How does a small protein grip an exposed strand edge, where backbone groups need hydrogen-bond partners and greasy side chains lie among charged ones? That is the problem posed by this site on a helix-turn-helix transcriptional regulator from Eubacteriales. Every structure and binding outcome here is computed rather than measured.

Target sequence: MLGNDTAFTLKTSYDRKRAIKMFLDNLSTSVLKLCDTRRLSYEAASERCDLSSRYFADIARGKTAPTILTLEKLCVGFDLTPNDLLIPSELWREMAFREPMPVTHIRCFHFFHGLTGFPVCPQCGRTLEREYQPYCDRCGQCLDWKGFSKATIILPQK

Starting minibinder: SEKEYNLTNAEFRFLMREFSRIVERKGYESQLDSNGHFSYKTLRRIGRDLMEETGVPEDKIKSFVDIIYESEQ

The predicted pose of the binder on its target:
Amino acid sequence: MLGNDTAFTLKTSYDRKRAIKMFLDNLSTSVLKLCDTRRLSYEAASERCDLSSRYFADIARGKTAPTILTLEKLCVGFDLTPNDLLIPSELWREMAFREPMPVTHIRCFHFFHGLTGFPVCPQCGRTLEREYQPYCDRCGQCLDWKGFSKATIILPQK
Amino acid sequence: SEKEYNLTNAEFRFLMREFSRIVERKGYESQLDSNGHFSYKTLRRIGRDLMEETGVPEDKIKSFVDIIYESEQ
């Protein structure tokens, strides 16, 4: 139910099952993205959360509905509030792309009096048309230019 | 796939400026082929001049020379 004045009724068993699946999908997505962004294996992440690796993996795959205690352990282990842990899965994509990523590479093309370097999007790997543009015009990734003077030169192989 | 060079953006831009100055000052334009390219031998010679004038390490100069040469292939 999406009305702001009623908020309230999961009116059918289909609606309840759909809501539960969304909740579990959101949690699974959040756990997977946290492991990826923090460069943690399931083993390392489960240790931080005081959970067995198997149980953690089941949560990450969406195979089990965790208890409230388990959600608390996940929040403590990842240093998050429940709201941050349970955000909608589609919002994770938007948040990740809004977090600036360093531009670390310049792709060079053509003859040397017209030899031109273009920055490389750190997210999608596409050649950017302009230096210092705030977002990748292909994938939407927010770009951090603070270290650009140290970016590495690359050439396409032919 | 792509080849990475041991050369930063700042180093590359600096060397491009110095390269252009040396090419003009020492008359290297006469050694361009009909396509407007230098031979690898000529690029290595300009690279030696560049190294002597800037003090940039030989491995960085080699990377710079290789970038120019390979971009022309």
């Amino acid at each position: 139910m999406l009305g702001n004045d009623t908020a309230f009724t999961l009116k059918t068993s289909y609606d309840r099952k759909r809501a539960i699946k969304m909740f579990l999908d959101n949690l699974s997505t959040s756990v997977l993205k946290l492991c990826d962004t923090r460069r943690l294996s399931y083993e390392a992440a489960s240790e931080r959360c005081d959970l067995s690796s198997r149980y953690f993996a089941d949560i990450a795959r969406g195979k089990t509905a965790p208890t409230i205690l388990t959600l608390e352990k996940l929040c403590v282990g990842f240093d998050l509030t429940p709201n941050d842990l349970l955000i909608p899965s589609e919002l994770w994509r938007e948040m990740a792309f809004r977090e600036p990523m360093p531009v670390t590479h310049i792709r060079c093309f053509h003859f040397f009096h017209g030899l031109t370097g273009f920055p490389v999007c750190p997210q999608c790997g596409r050649t950017l048309e302009r230096e210092y543009q705030p977002y990748c015009d292909r994938c939407g990734q927010c770009l951090d230019w603070k270290g650009f003077s140290k970016a590495t030169i690359i050439l396409p192989q032919k | 796939s792509e080849k990475e060079y041991n050369l930063t953006n700042a180093e590359f831009r600096f060397l491009m400026r110095e390269f252009s100055r040396i090419v003009e000052r020492k008359g290297y334009e006469s050694q361009l082929d009909s396509n407007g390219h230098f031979s690898y031998k000529t690029l290595r010679r300009i690279g030696r001049d560049l190294m002597e004038e800037t003090g940039v390490p030989e491995d960085k100069i080699k990377s710079f020379v290789d970038i120019i040469y390979e971009s022309e292939q």

The binder has 73 residues, so every residue numbered above 100 belongs to the target. At the start, the binder's first strand pairs with the target's backbone at I153 and L155, its first helix begins against S149 and A151, and its third helix rests on the paired target strand. Each round makes its swaps on the running best, initially this starting design.

What does L32K/E72R do? Neither L32, in a binder loop, nor E72, in the third helix, has a lasting contact with the target.

Prediction: The pair is predicted to be neutral and is not kept. K32 stays out of the interface, while R72 leans on H110. S71 meets L155, but S1 loses its backbone hydrogen bond to Q157, so gains and losses may cancel.

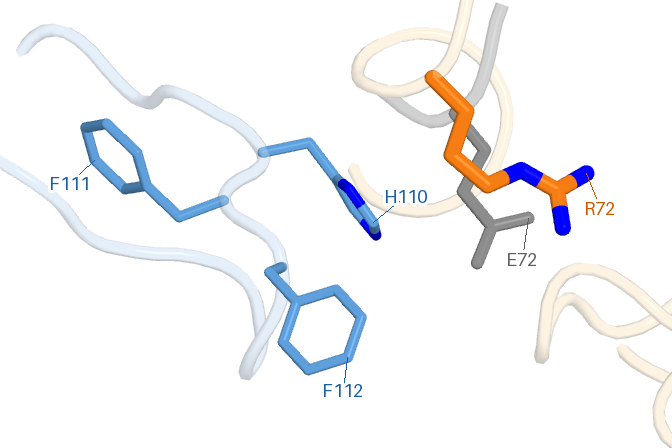
E72R near target H110, F111 and F112, with the old side chain gray, the new one orange and target residues blue. These views use one predicted model apiece and draw its polar contacts as dashes; only those that persist from model to model count as bonds in the text.

What happens when E2D/E70D shortens two acidic side chains? On the binder's strand, E2 forms a salt bridge with R107 and lies against I154, L155 and P156. E70, in the third helix, only grazes L155.

Prediction: Predicted binding is improved, and this becomes the running best. D2 keeps the salt bridge and touches I154 and L155, D70 remains marginal, and S71 now meets L155. A shorter acid may hold R107 with less loss of freedom, though neither swap is tested alone.

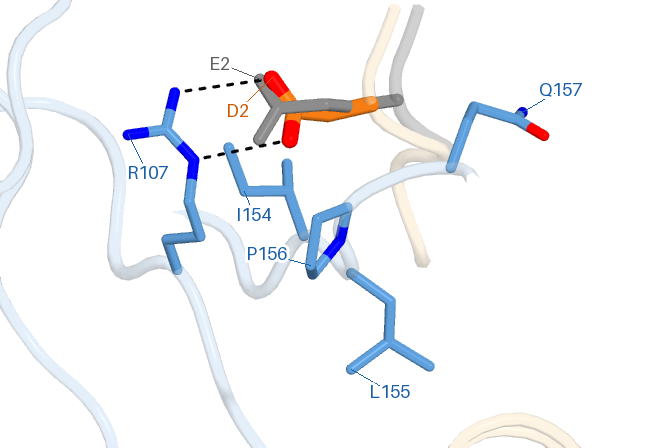
E2D beside target R107, I154 and L155.

How does the site respond to I67W? I67 points from the third helix onto target I153.

Prediction: The variant is a far poorer predicted binder, with no reliable placement on the target. Tryptophan is hydrophobic too, so its bulk is the likely problem.

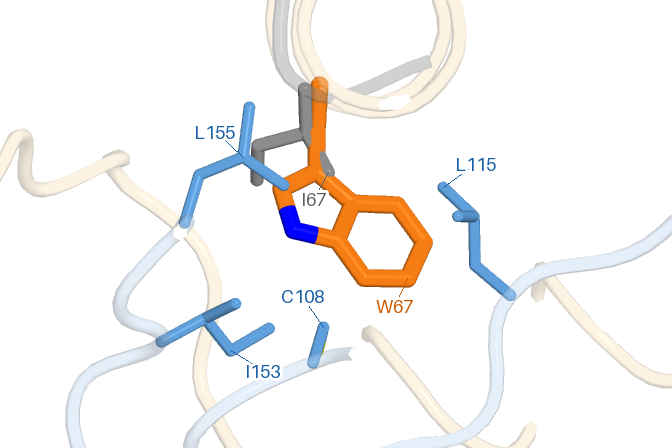
I67W among target C108, L115, I153 and L155.

What if E4L/N9A replaces two polar side chains? E4, on the strand, hydrogen-bonds to H105 and touches I154. N9, in the first helix, sits against I106 and S149 and hydrogen-bonds to the backbone of F148, while its own backbone bonds to A151.

Prediction: Predicted binding is greatly reduced, and the bound arrangement is uncertain. Both swaps remove hydrogen-bonding groups, and either could be responsible.

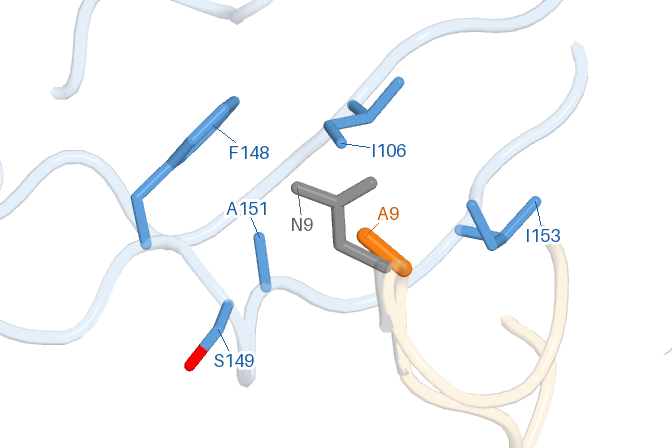
N9A near target I106, F148 and S149.

How does N9V/D70M fare? It exchanges the asparagine that bonds to F148 and the aspartate that skims L155 for nonpolar residues.

Prediction: This design is inferior by the score. V9 touches I106 and A151 and keeps the backbone bond to A151, but not the bond to F148. M70 hardly reaches L155, S71 leaves it, and E4 gains packing against H105. The missing hydrogen bond is a plausible cause, although M70 may contribute.

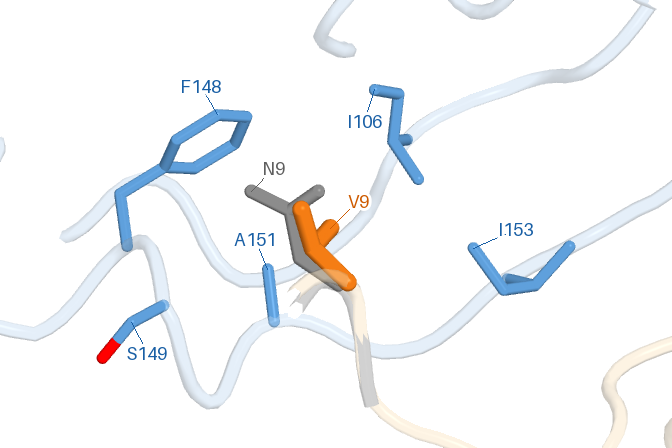
N9V near target I106, F148 and A151.

What follows from D2E/S71N? D2 pairs with R107 and touches I154 and L155, while S71, in the third helix, rests against L115 and L155.

Prediction: The pair is predicted to be strongly deleterious, leaving no trustworthy model of the complex. The starting design accommodates E2, so suspicion falls on S71N or on the combination.

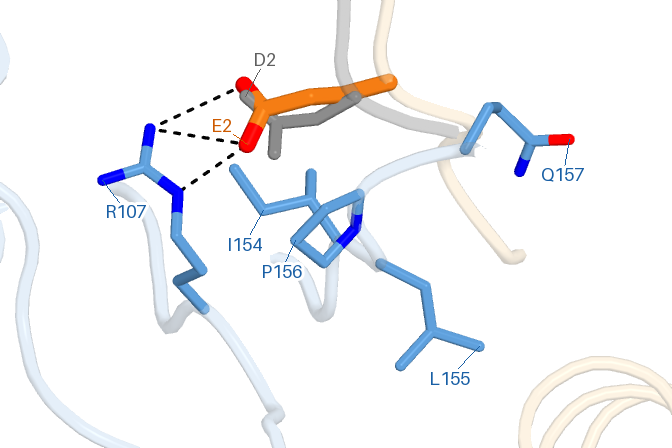
D2E beside target R107, I154 and P156.

What about D2V alone? Valine generally suits strands, and the aspartate it replaces contacts both charged R107 and nonpolar I154 and L155.

Prediction: By the score, it is far inferior. No dependable contacts can be read, but valine cannot form a salt bridge, which suggests that pairing with R107 matters more here than added hydrophobic surface.

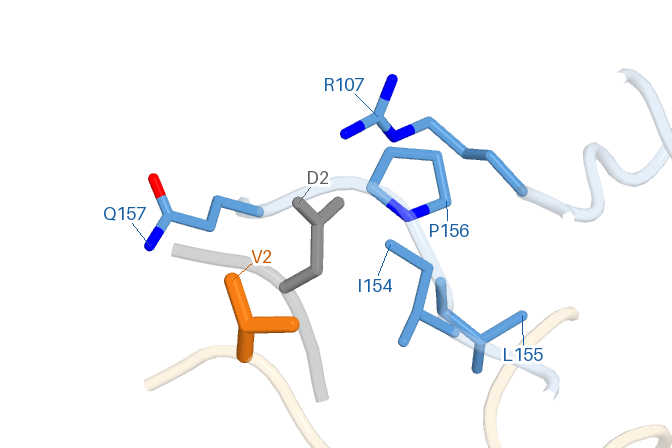
D2V beside target R107, I154 and L155.

Where does N9A/I22L lead? Both positions lie in the first helix, where N9 engages I106, F148, S149 and A151, and I22 has no persistent target partner.

Prediction: It gives a much poorer predicted binder whose position is unresolved. I22L is a conservative swap outside the interface, so loss of the asparagine is the likelier cause, though this round does not isolate it.

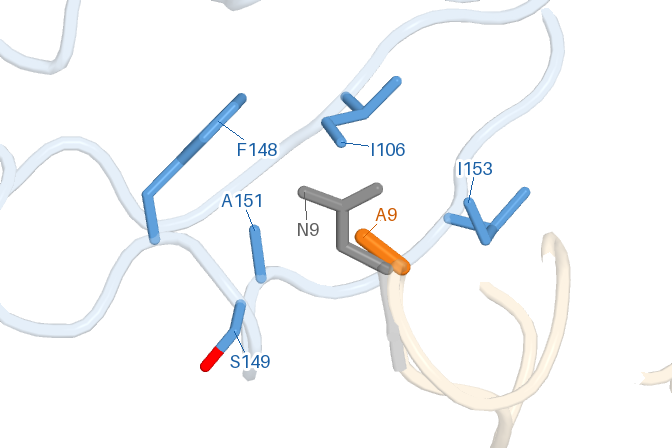
N9A with target I106, F148 and A151.

What comes of Y5R/E72D? Y5, on the strand, shares backbone hydrogen bonding with I153 and lays its side chain on L155. E72 just brushes H110.

Prediction: Predicted binding is sharply reduced, and no convincing complex emerges. Arginine could make the same backbone bonds, so its charge may be a poor substitute for a ring against L155. An effect of E72D cannot be excluded.

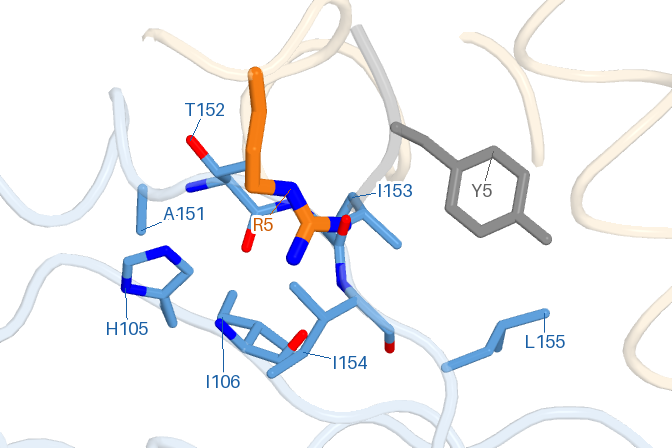
Y5R overlaid on the earlier design's pose, near target I153 and L155.

How do two aromatic swaps, E4W/L7F, play out? E4 contacts H105 and I154, and L7, in the loop after the strand, bonds backbone to backbone with I153.

Prediction: Together they are predicted to be highly deleterious, and the binder cannot be placed with confidence. Losing the H105 bond or crowding the paired strands could explain this.

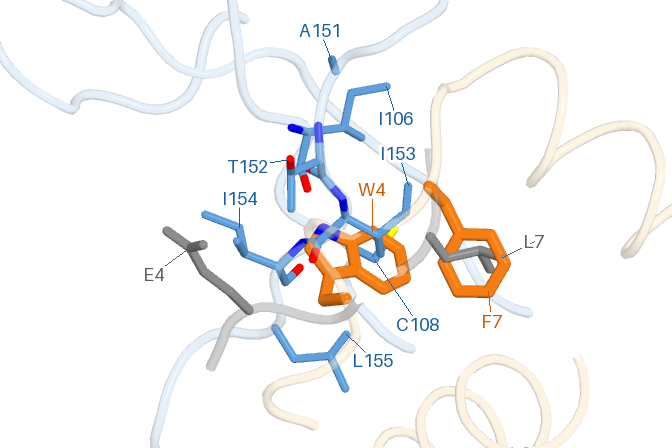
E4W/L7F overlaid on the earlier design's pose, along target T152, I153 and I154.

What is the effect of A10D? Near the start of the first helix, A10 touches S149 and makes a backbone hydrogen bond with it.

Prediction: The variant is a better predicted binder and takes over as the running best. D10 preserves those contacts and adds a salt bridge to K150, which probably accounts for the gain. Aspartate also tends to stabilize the first turn of a helix.

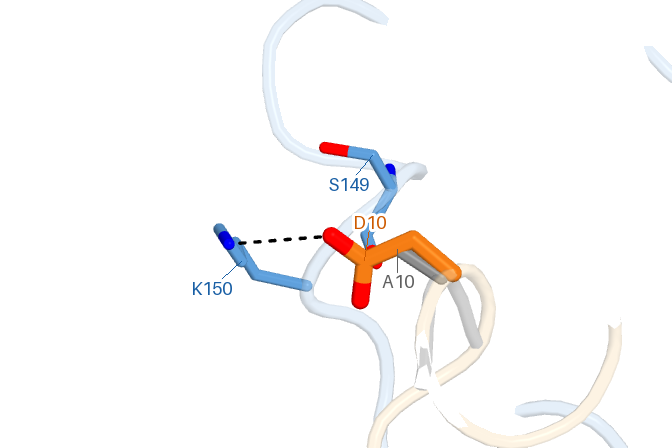
A10D beside target S149 and K150.

What if E4A/N9F shrinks one side chain and enlarges another? E4 now touches T152 as well as H105 and I154, and N9 still lies by I106 and S149, bonded to F148 and A151.

Prediction: Predicted binding is reduced. A4 loses the H105 bond and only skims T152, I153 and I154. F9 lies against I106 and F148 and keeps the A151 backbone bond, but has no hydrogen bond to F148, and binder R13 loses its salt bridge to E131. The ring's packing apparently does not repay these polar losses.

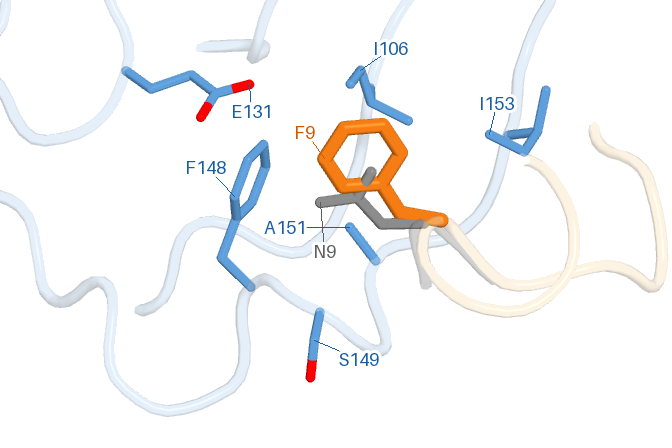
N9F among target I106, E131 and F148.

Does moving a branch point matter, as in I67L? The isoleucine's contact in the running best is with I153.

Prediction: The swap is predicted to be beneficial and is carried forward. L67 reaches L115 and L155 as well as I153, and binder L7 now nestles against I153 too. Leucine has the same volume as isoleucine, so its shape seems to fit this hydrophobic patch better.

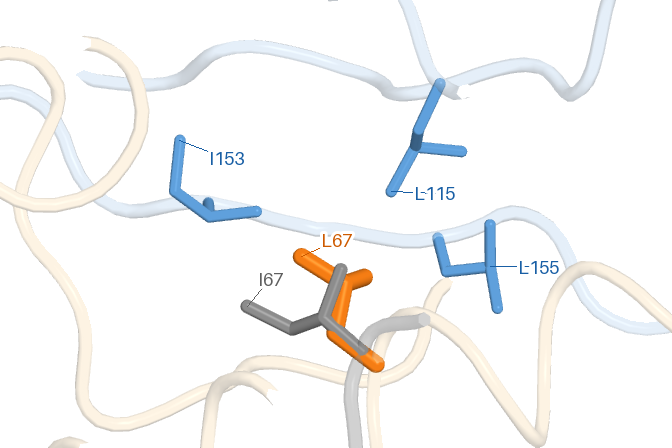
I67L against target L115, I153 and L155.

How does E4D compare? It keeps the charge but shortens the side chain that bonds to H105 and lies along T152 and I154.

Prediction: The result is a poorer predicted binder. D4 loses the H105 bond and makes only glancing contact with T152, I153 and I154. Reach appears to matter here, since charge alone does not preserve the interaction.

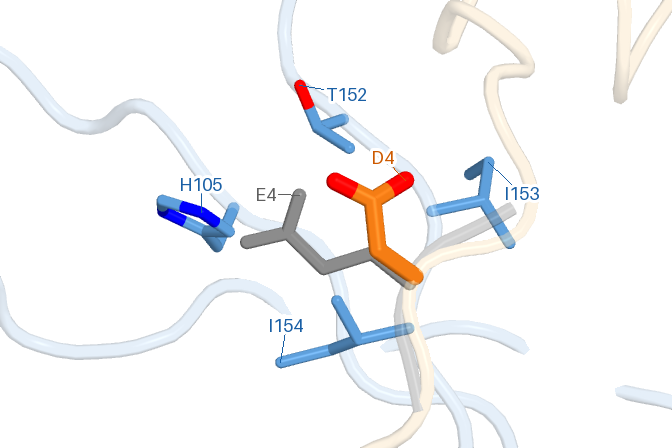
E4D near target H105, T152 and I154.

What does D10N/L67Y bring? D10 contacts S149 and pairs with K150, while L67 covers L115, I153 and L155.

Prediction: The design is far inferior by the score, with no clear binding mode. Asparagine gives up the charge, and tyrosine may overfill the patch, as tryptophan seems to. Their shares cannot be separated.

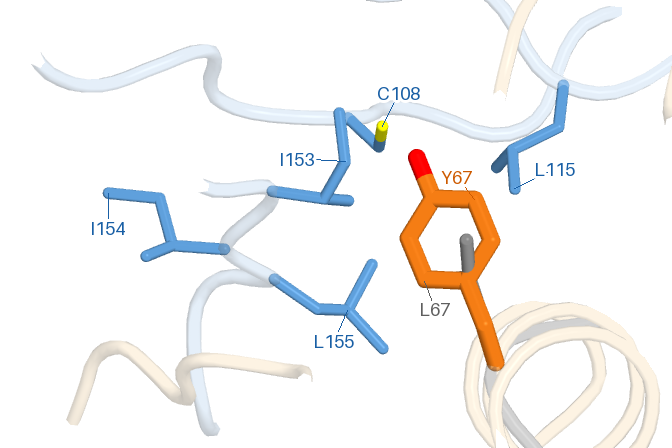
L67Y overlaid on the earlier design's pose, near target L115, I153 and L155.

What happens with R13L? R13 extends from the first helix to form a salt bridge with E131.

Prediction: This single swap is predicted to be severely deleterious, and the docking becomes uncertain. Leucine suits helices well, so the lost charge pair is the likeliest explanation.

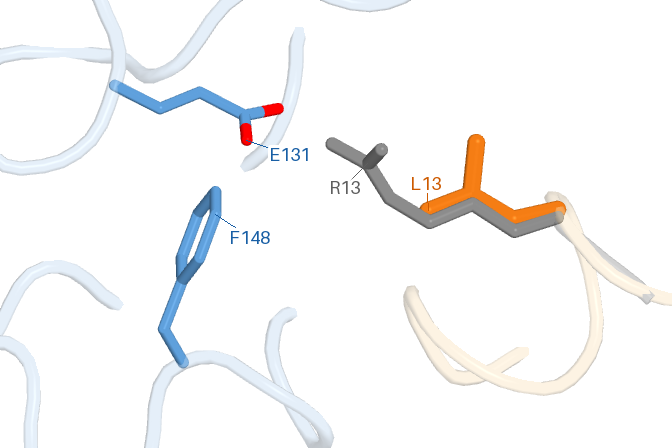
R13L overlaid on the earlier design's pose, near target E131 and F148.

How does the interface take E4K/L67Q? E4 contacts H105, T152 and I154, and L67 sits on L115, I153 and L155.

Prediction: Predicted binding is much reduced, and no reliable arrangement is found. Lysine cannot accept a hydrogen bond as glutamate can, and glutamine brings a polar amide to a greasy surface. Either or both may be at fault.

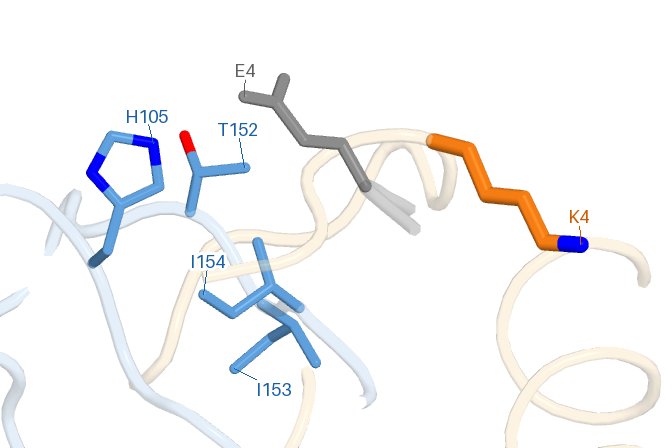
E4K overlaid on the earlier design's pose, near target H105, T152 and I154.

The overall best design carries E2D/A10D/I67L/E70D. It is a far better predicted binder than the start, and its interface is modelled with confidence.

Final sequence: SDKEYNLTNDEFRFLMREFSRIVERKGYESQLDSNGHFSYKTLRRIGRDLMEETGVPEDKIKSFVDLIYDSEQ

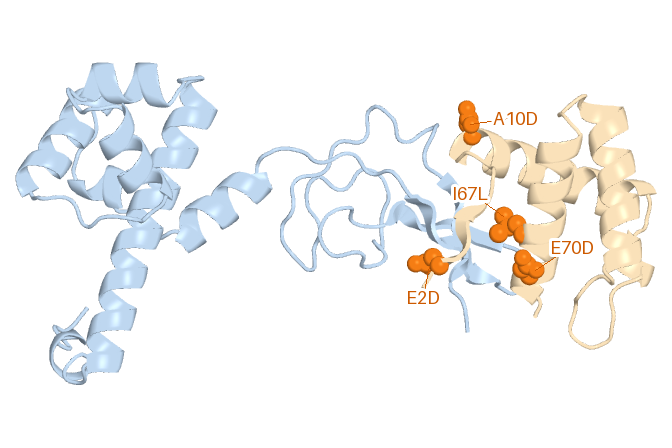
The whole final complex, with the target pale blue, the binder pale orange and the side chains that differ from the start as orange spheres.

For this target, the predictions favor a binder whose backbone pairs with the exposed edge, through S1, K3, Y5 and L7 along target I153 to Q157, and through N9 and D10 at S149 and A151. Around that backbone they favor complementary charges: an acid at position 2 for R107, aspartate at 10 for K150, and arginine at 13 for E131. Position 4 does best with glutamate, long enough to reach H105. Position 9 appears to prefer asparagine, which bonds to the backbone of F148, although it is only ever changed alongside another residue.

The target's hydrophobic patch of L115, I153 and L155 is best covered in these models by leucine at 67, together with binder Y5, L7, F12 and M16. The predictions argue against large rings at 67, a shorter acid at 4, and nonpolar replacements for the charged residues at 2 and 13. Less directly, they also disfavor nonpolar residues at 9 and new charged or amide side chains facing the hydrophobic patch.